Replacing residues in a nanobody against cytochrome c

The target is cytochrome c from Saprospiraceae, possibly a single domain of it: MPLTSHYHILLSALLCILACSSLQKWQPLDTDLVNVQHHHPDIKIQDLKTGYKLYIEKCSGCHALHHPSEYSITQWDSILPEMFSQAKINNPNEKLFIKQYLYSKTKSQN

The starting nanobody, numbered sequentially rather than by an antibody scheme, is: QVQLQESGGGLVQPGGSLRLSCAASGSTFIIDVMGWYRQVPGKERELVATISSRGNINFADSARGRFTISRGNAKNTVYLQMNNLKPEDTAVYYCWSFRPNGGAYSTWGQGTQVTVSS

Predicted complex (target, then binder):
């Protein structure tokens, strides 16, 4: 059967749907709480949302942000001191919120 | 593109020492974080140690006290001095680097085998 331009349009629409799904990976979800509750039993989704907002607002500069799932927890532990220094983030509470958000999205300890 | 080349692996007896080296090429800038991970077959890669261009060091608990990490910023080189080696240190050791310049600029070396056996 001959292929039509409708397949290319449908394929493009599917790629847009996949892009929207990728954007959802940035937003804090209730399921992300499970990843951090061991260390912070009272953590709430609003704490993760605070960390997300701080990450986007303070850690974006001239550079594109890295998605939290790109790195393991130990890689983030090595990266974040440099990122906090470059972004001039000195407030311990802000650092904690950002760490909690990033760890909540991370798939791997190592 | 940054490329990493490890050297210094080999066979050593328990209690012995090895020094691993990693040289980065393909960057005119000082690399922000460099370090070492290791992998035993069938297990995930695990942190050994990292060091930033400012000297901030992150050690795994298993490495703290026995291993020393250092770097040469001008040449983008990183070194792992491993002392009092134990059979459980047997693994492939990978150099890792991170440069925060948009996108995912994390790079892995090809690995060097360290074998500690009597």
């Amino acid at each position: 059967m001959p292929l039509t331009s409708h397949y290319h349009i449908l394929l493009s629409a599917l790629l847009c749907i996949l892009a929207c799904s990728s954007l959802q990976k940035w937003q804090p979800l209730d399921t992300d709480l499970v990843n951090v509750q061991h260390h912070h039993p009272d953590i709430k989704i609003q704490d993760l949302k605070t960390g997300y907002k701080l990450y986007i607002e303070k850690c974006s500069g001239c550079h594109a942000l890295h998605h939290p799932s790109e790195y393991s927890i130990t890689q983030w532990d090595s990266i974040l001191p440099e990122m906090f220094s470059q972004a001039k983030i000195n407030n311990p509470n802000e650092k904690l919120f950002i760490k909690q958000y990033l760890y909540s999205k991370t798939k791997s300890q190592n | 593109q940054v490329q990493l080349q490890e050297s210094g692996g080999g066979l050593v007896q328990p209690g012995g020492s090895l020094r691993l080296s990693c040289a980065a090429s393909g960057s005119t800038f000082i690399i922000d974080v460099m370090g070492w991970y290791r992998q035993v077959p069938g297990k995930e890669r695990e942190l050994v140690a990292t060091i930033s261009s400012r000297g901030n060091i992150n050690f795994a608990d298993s490495a703290r006290g026995r291993f020393t990490i250092s770097r040469g910023n001008a040449k983008n080189t990183v070194y792992l001095q491993m002392n009092n080696l134990k059979p459980e240190d047997t693994a492939v050791y990978y150099c890792w680097s991170f440069r925060p310049n948009g996108g995912a600029y994390s790079t892995w070396g090809q690995g060097t085998q360290v074998t500690v056996s009597s």

Every structure and outcome here comes from prediction, and none rests on a binding measurement.

What happens if the nanobody takes Phe98 to Ile and Ala104 to Pro, both in CDR3? Phe98 rests against target His66, Tyr71 and Ile79, while Ala104 has no lasting contact. The calculation strongly disfavors this candidate and cannot place it reliably. Losing the aromatic ring or stiffening the loop could be responsible, and the starting design remains the incumbent.

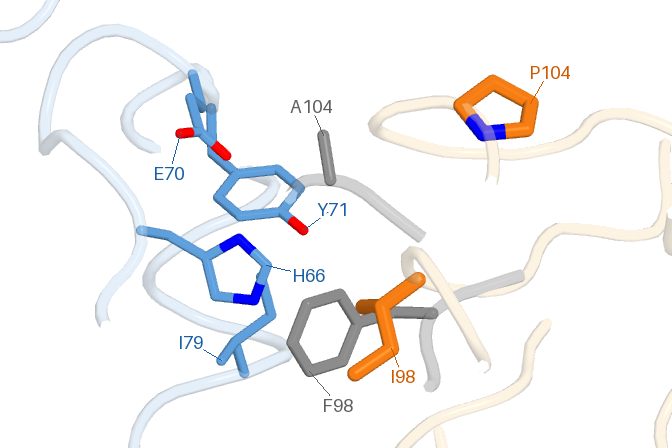
Phe98 to Ile and Ala104 to Pro, with old side chains gray, new ones orange, and target His66, Glu70, Tyr71 and Ile79 blue. Dashes in these pictures mark polar contacts in a single prediction; the description keeps to bonds found in a majority of the models.

How do Ser52 to Arg and Ala104 to Ser fare? Ser52, in CDR2, hydrogen-bonds to target Glu82. The pair is heavily disfavored, and its position on the target is uncertain. Although arginine complements glutamate in charge, it may be too large here.

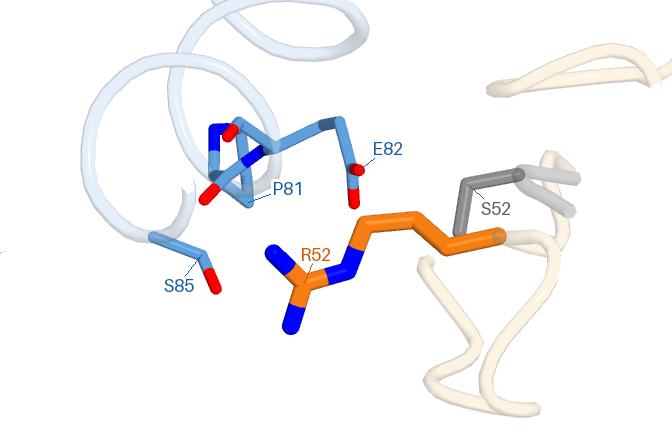
Ser52 to Arg beside target Pro81, Glu82 and Ser85.

What about Arg54 to His with Trp96 to Thr? Arg54, in CDR2, forms a salt bridge with target Glu82 and a hydrogen bond to the backbone of target Pro81. Trp96, in CDR3, lies against target Gln75 and Ile79. This candidate is sharply disfavored, with no dependable placement. Arginine's reach, tryptophan's broad surface or both may be missed.

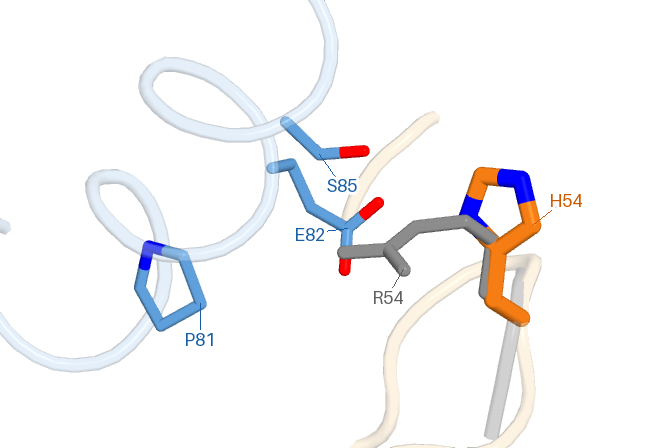
Arg54 to His, overlaid on the incumbent's pose, with target Pro81, Glu82 and Ser85.

Does it help to change Ser52 to Ala and Asn101 to Tyr? Ser52 hydrogen-bonds to target Glu82, and Asn101 in CDR3 to target His63. The calculation disfavors the change. Both new residues touch the same partners without those bonds, and nanobody Asp32 now sits near the like-charged target Glu82. Poorer polar pairing is a plausible cause.

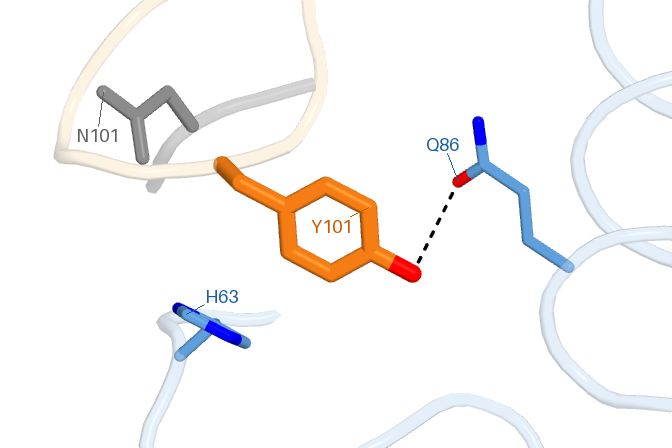
Asn101 to Tyr beside target His63 and Gln86.

What follows from Asn56 to Met and Gly102 to Asn? Asn56, in CDR2, touches target Pro81, whereas Gly102, in CDR3, has no regular partner. The candidate is disfavored. Met56 meets target Pro81 and Glu82, nanobody Arg54 adds a hydrogen bond to target Ser85, and Asn102 stays unengaged. These contacts do not explain the result.

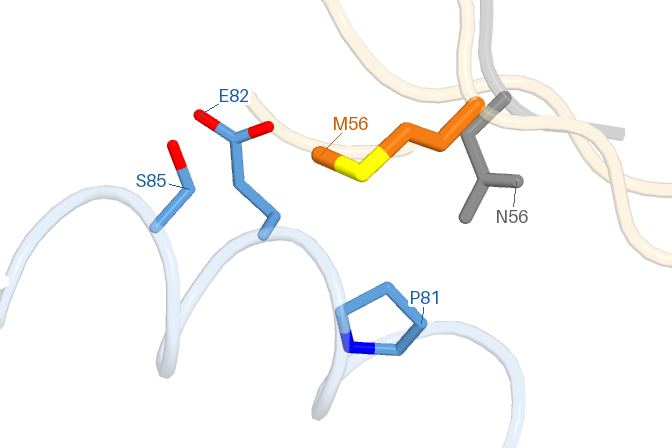
Asn56 to Met beside target Pro81, Glu82 and Ser85.

How does the calculation treat Phe98 to Ala with Ala104 to Tyr? This removes the ring beside target His66, Tyr71 and Ile79 and adds one at a position without steady contact. It is strongly disfavored, and no trustworthy arrangement emerges. Alanine may leave a gap that a ring elsewhere cannot fill.

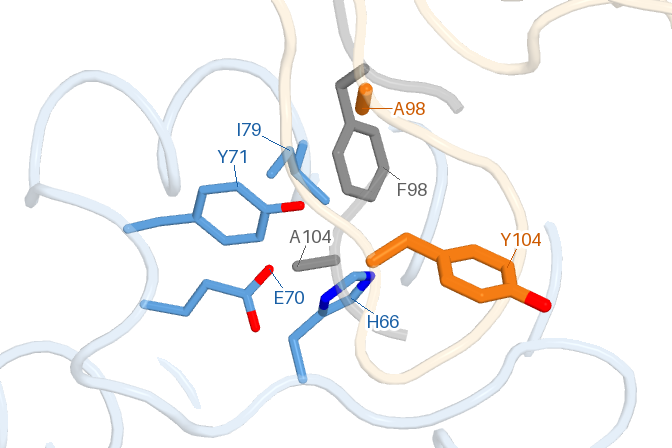
Phe98 to Ala and Ala104 to Tyr with target His66, Glu70, Tyr71 and Ile79.

What of Trp96 to Met and Gly103 to Tyr? Trp96 meets target Gln75 and Ile79, while Gly103, also in CDR3, has no persistent contact. The pair is disfavored by a wide margin and cannot be positioned with confidence. Flexible methionine may substitute poorly for a flat ring, though the tyrosine could also disturb the loop.

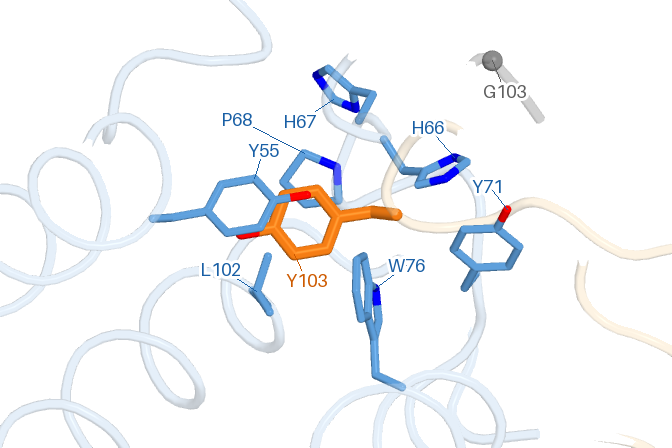
Gly103 to Tyr, overlaid on the incumbent's pose, with target residues including His66, His67, Pro68 and Tyr71.

Where do Phe98 to Pro and Tyr105 to Arg lead? Phe98 contacts target His66, Tyr71 and Ile79, and Tyr105 in CDR3 only grazes the first two. The calculation heavily disfavors the candidate, leaving its contacts unresolved. Proline removes both the aromatic ring and a backbone hydrogen-bond donor, which could unsettle CDR3.

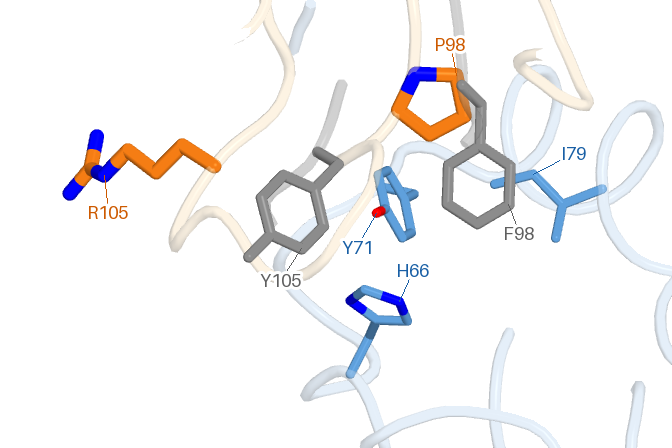
Phe98 to Pro and Tyr105 to Arg with target His66, Tyr71 and Ile79.

How about Val33 to Phe with Arg54 to Lys? Val33, in CDR1, sits against target Ser78, and Arg54 links to target Pro81 and Glu82. This combination is strongly disfavored, with no reliable fit. Phenylalanine may crowd the target helix, and lysine keeps the charge without arginine's hydrogen-bonding geometry.

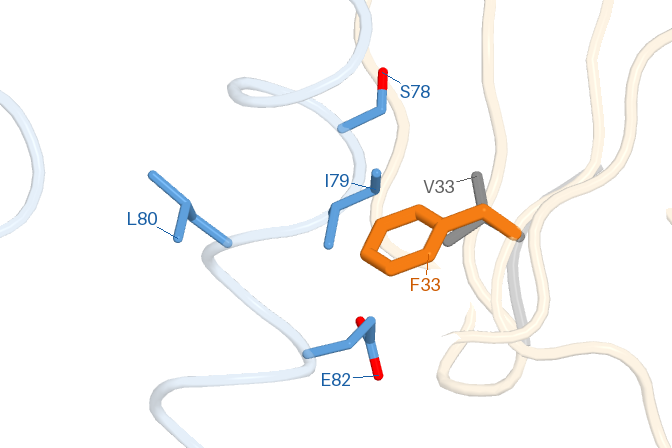
Val33 to Phe, overlaid on the incumbent's pose, with target Ser78, Ile79, Leu80 and Glu82.

What if Arg54 to Lys comes with Ser106 to Gly instead? Besides the links to target Pro81 and Glu82, this involves Ser106's CDR3 contact with target Tyr71. The candidate is sharply disfavored and its placement doubtful. Charge alone may be insufficient at position 54, although glycine could also loosen CDR3.

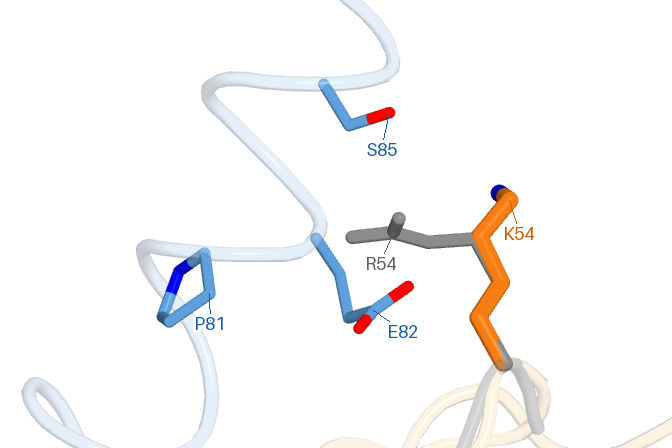
Arg54 to Lys, overlaid on the incumbent's pose, with target Pro81, Glu82 and Ser85.

Do Ser52 to Ile and Ser106 to Tyr suit the site? Ser52 hydrogen-bonds to target Glu82, and Ser106 touches target Tyr71. The calculation strongly disfavors them and finds no convincing arrangement. Either position may lack room for a larger side chain.

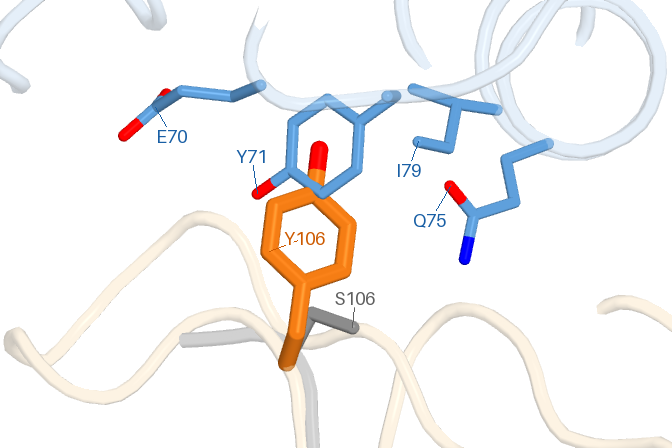
Ser106 to Tyr, overlaid on the incumbent's pose, with target Glu70, Tyr71, Gln75 and Ile79.

What comes of Gly103 to Arg and Tyr105 to Ser? Gly103 has no steady partner, and Tyr105 brushes target His66 and Tyr71. Favored by the calculation, this candidate becomes the incumbent, and both replacements carry forward. Ser105 hydrogen-bonds to target His66, while Arg103 makes no lasting contact. The new bond is a likely contributor, but neither replacement is tested alone.

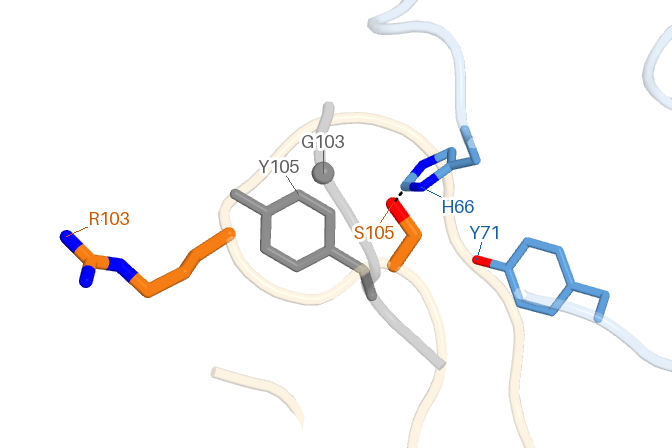
Tyr105 to Ser and Gly103 to Arg with target His66 and Tyr71.

How do Thr50 to Ile and Arg54 to His compare with this incumbent? Thr50, in CDR2, touches and hydrogen-bonds to target Ser78, and Arg54 engages target Pro81 and Glu82. They are heavily disfavored, with no dependable structure for the complex. Isoleucine lacks the hydroxyl, and histidine is shorter than arginine and usually neutral, so polar links are probably lost.

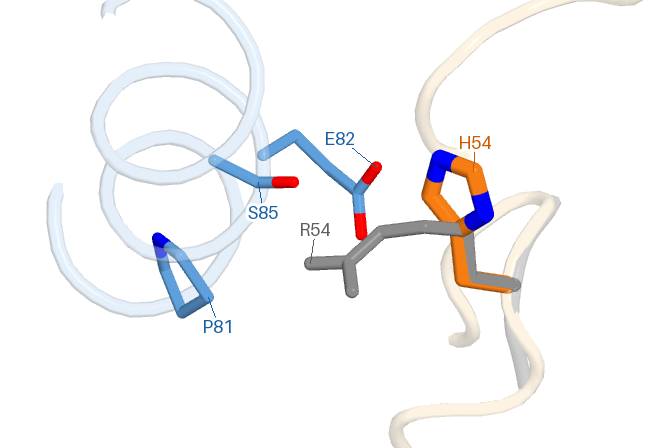
Arg54 to His, overlaid on the incumbent's pose, near target Pro81, Glu82 and Ser85.

And Thr50 to Ile with Arg54 to Lys? The same contacts with target Ser78, Pro81 and Glu82 are involved. The calculation strongly disfavors this pair too, and its placement is uncertain. Keeping the positive charge does not rescue it, perhaps because the hydroxyl or arginine's shape matters.

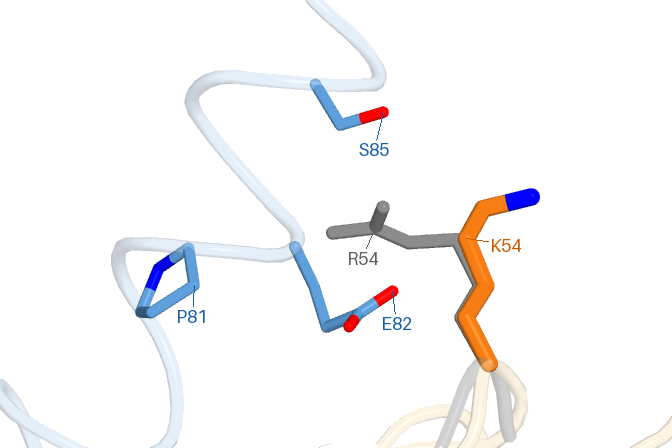
Arg54 to Lys, overlaid on the incumbent's pose, near target Pro81, Glu82 and Ser85.

What is the effect of Pro100 to Met and Gly102 to Arg? Within CDR3, Pro100 touches target His63, and Gly102 has no regular contact. The calculation favors the pair, and both pass into a new incumbent. Met100 lies against target His63, Glu82, Met83 and Gln86, and Arg102 against target His63 and Ala64. Nanobody Phe98 also regains the contact with target His66 that it has in the starting design. The longer side chains probably help by covering more surface, though their shares cannot be separated.

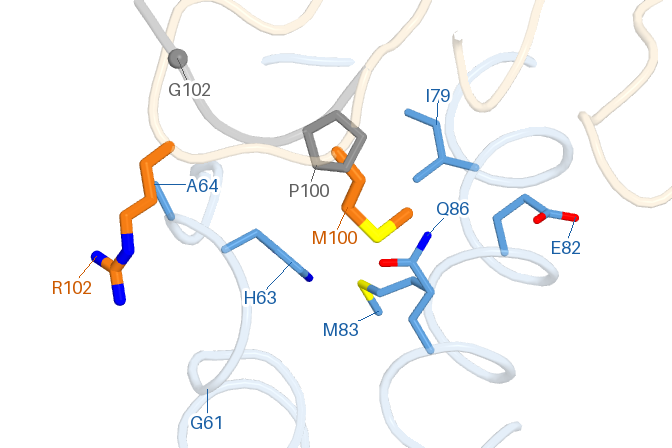
Pro100 to Met and Gly102 to Arg with target residues including His63, Ala64, Glu82, Met83 and Gln86.

How do Asn56 to Leu and Phe98 to Leu fare? Asn56 meets target Pro81, and Phe98 meets target His66, Tyr71 and Ile79. The candidate is strongly disfavored. The leucines keep these contacts except that with target His66. Nanobody Val33 loses target Ser78 and nanobody Arg102 loses target His63, while nanobody Tyr37, Arg54 and Trp96 add contacts with target Thr74, Ser85 and Ser78, respectively. The interface appears to shift, possibly for want of the ring at position 98.

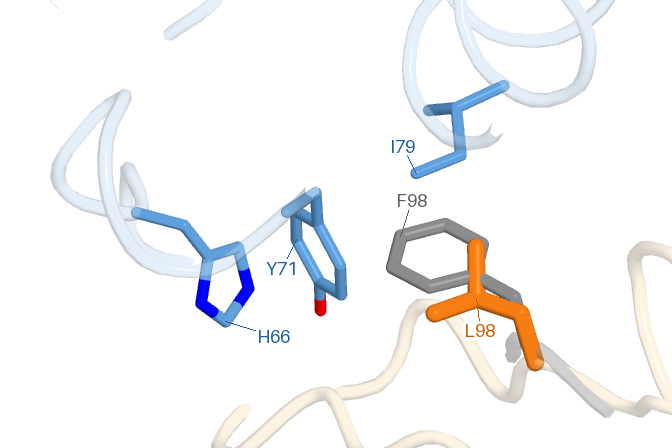
Phe98 to Leu beside target His66, Tyr71 and Ile79.

What happens with Ser52 to Phe and Asn58 to Gly? These CDR2 residues hydrogen-bond to target Glu82 and Ser78, respectively. The calculation disfavors the pair by a large margin and cannot settle on a placement. Neither new side chain can make those bonds, and phenylalanine may add crowding.

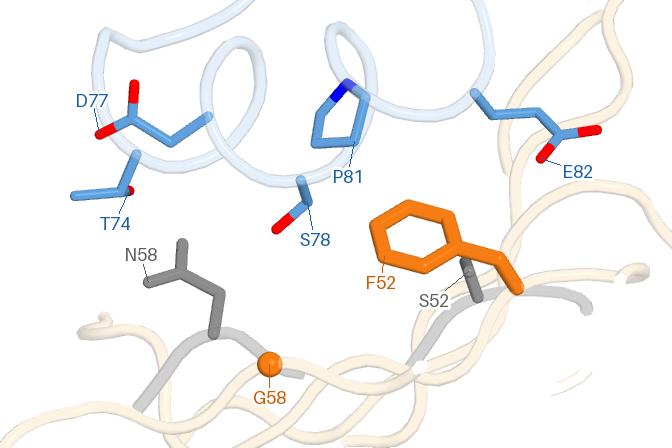
Ser52 to Phe and Asn58 to Gly with target Thr74, Asp77, Ser78, Pro81 and Glu82.

The best design overall carries Pro100 to Met, Gly102 to Arg, Gly103 to Arg and Tyr105 to Ser. It is strongly favored over the start, and its interface is predicted with moderate confidence. Its sequence is: QVQLQESGGGLVQPGGSLRLSCAASGSTFIIDVMGWYRQVPGKERELVATISSRGNINFADSARGRFTISRGNAKNTVYLQMNNLKPEDTAVYYCWSFRMNRRASSTWGQGTQVTVSS

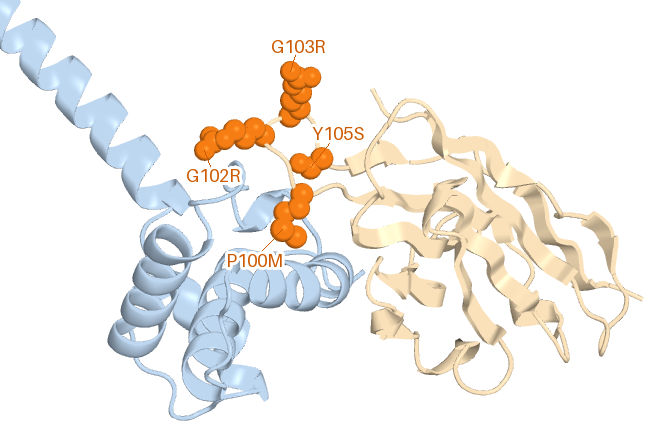
The final complex, with the target pale blue, the nanobody pale orange and the replaced side chains as orange spheres.

Against this target, the predictions favor a polar CDR2 along the helix bearing target Ser78, Pro81 and Glu82. On the nanobody, that means a hydroxyl at 50, a small hydrogen-bonding residue at 52, arginine at 54 and asparagines at 56 and 58. Nanobody Asp32 and Val33 add contacts with target Gln86 and Ser78, and framework Tyr37, Glu44 and Leu47 also touch the target, though these three are never varied.

In CDR3, the predictions favor keeping Trp96 against target Gln75 and Ile79, and Phe98 against target His66, Tyr71 and Ile79. They also favor long side chains at nanobody positions 100 and 102, near target His63, and a small hydrogen-bonding residue at 105, accompanied here by Arg103. They disfavor candidates that remove the rings at 96 or 98, replace Arg54 even with lysine, give up the CDR2 hydrogen bonds, or add bulk at 33, 52 or 106. Because all replacements come in pairs, each preference at a single position remains an inference.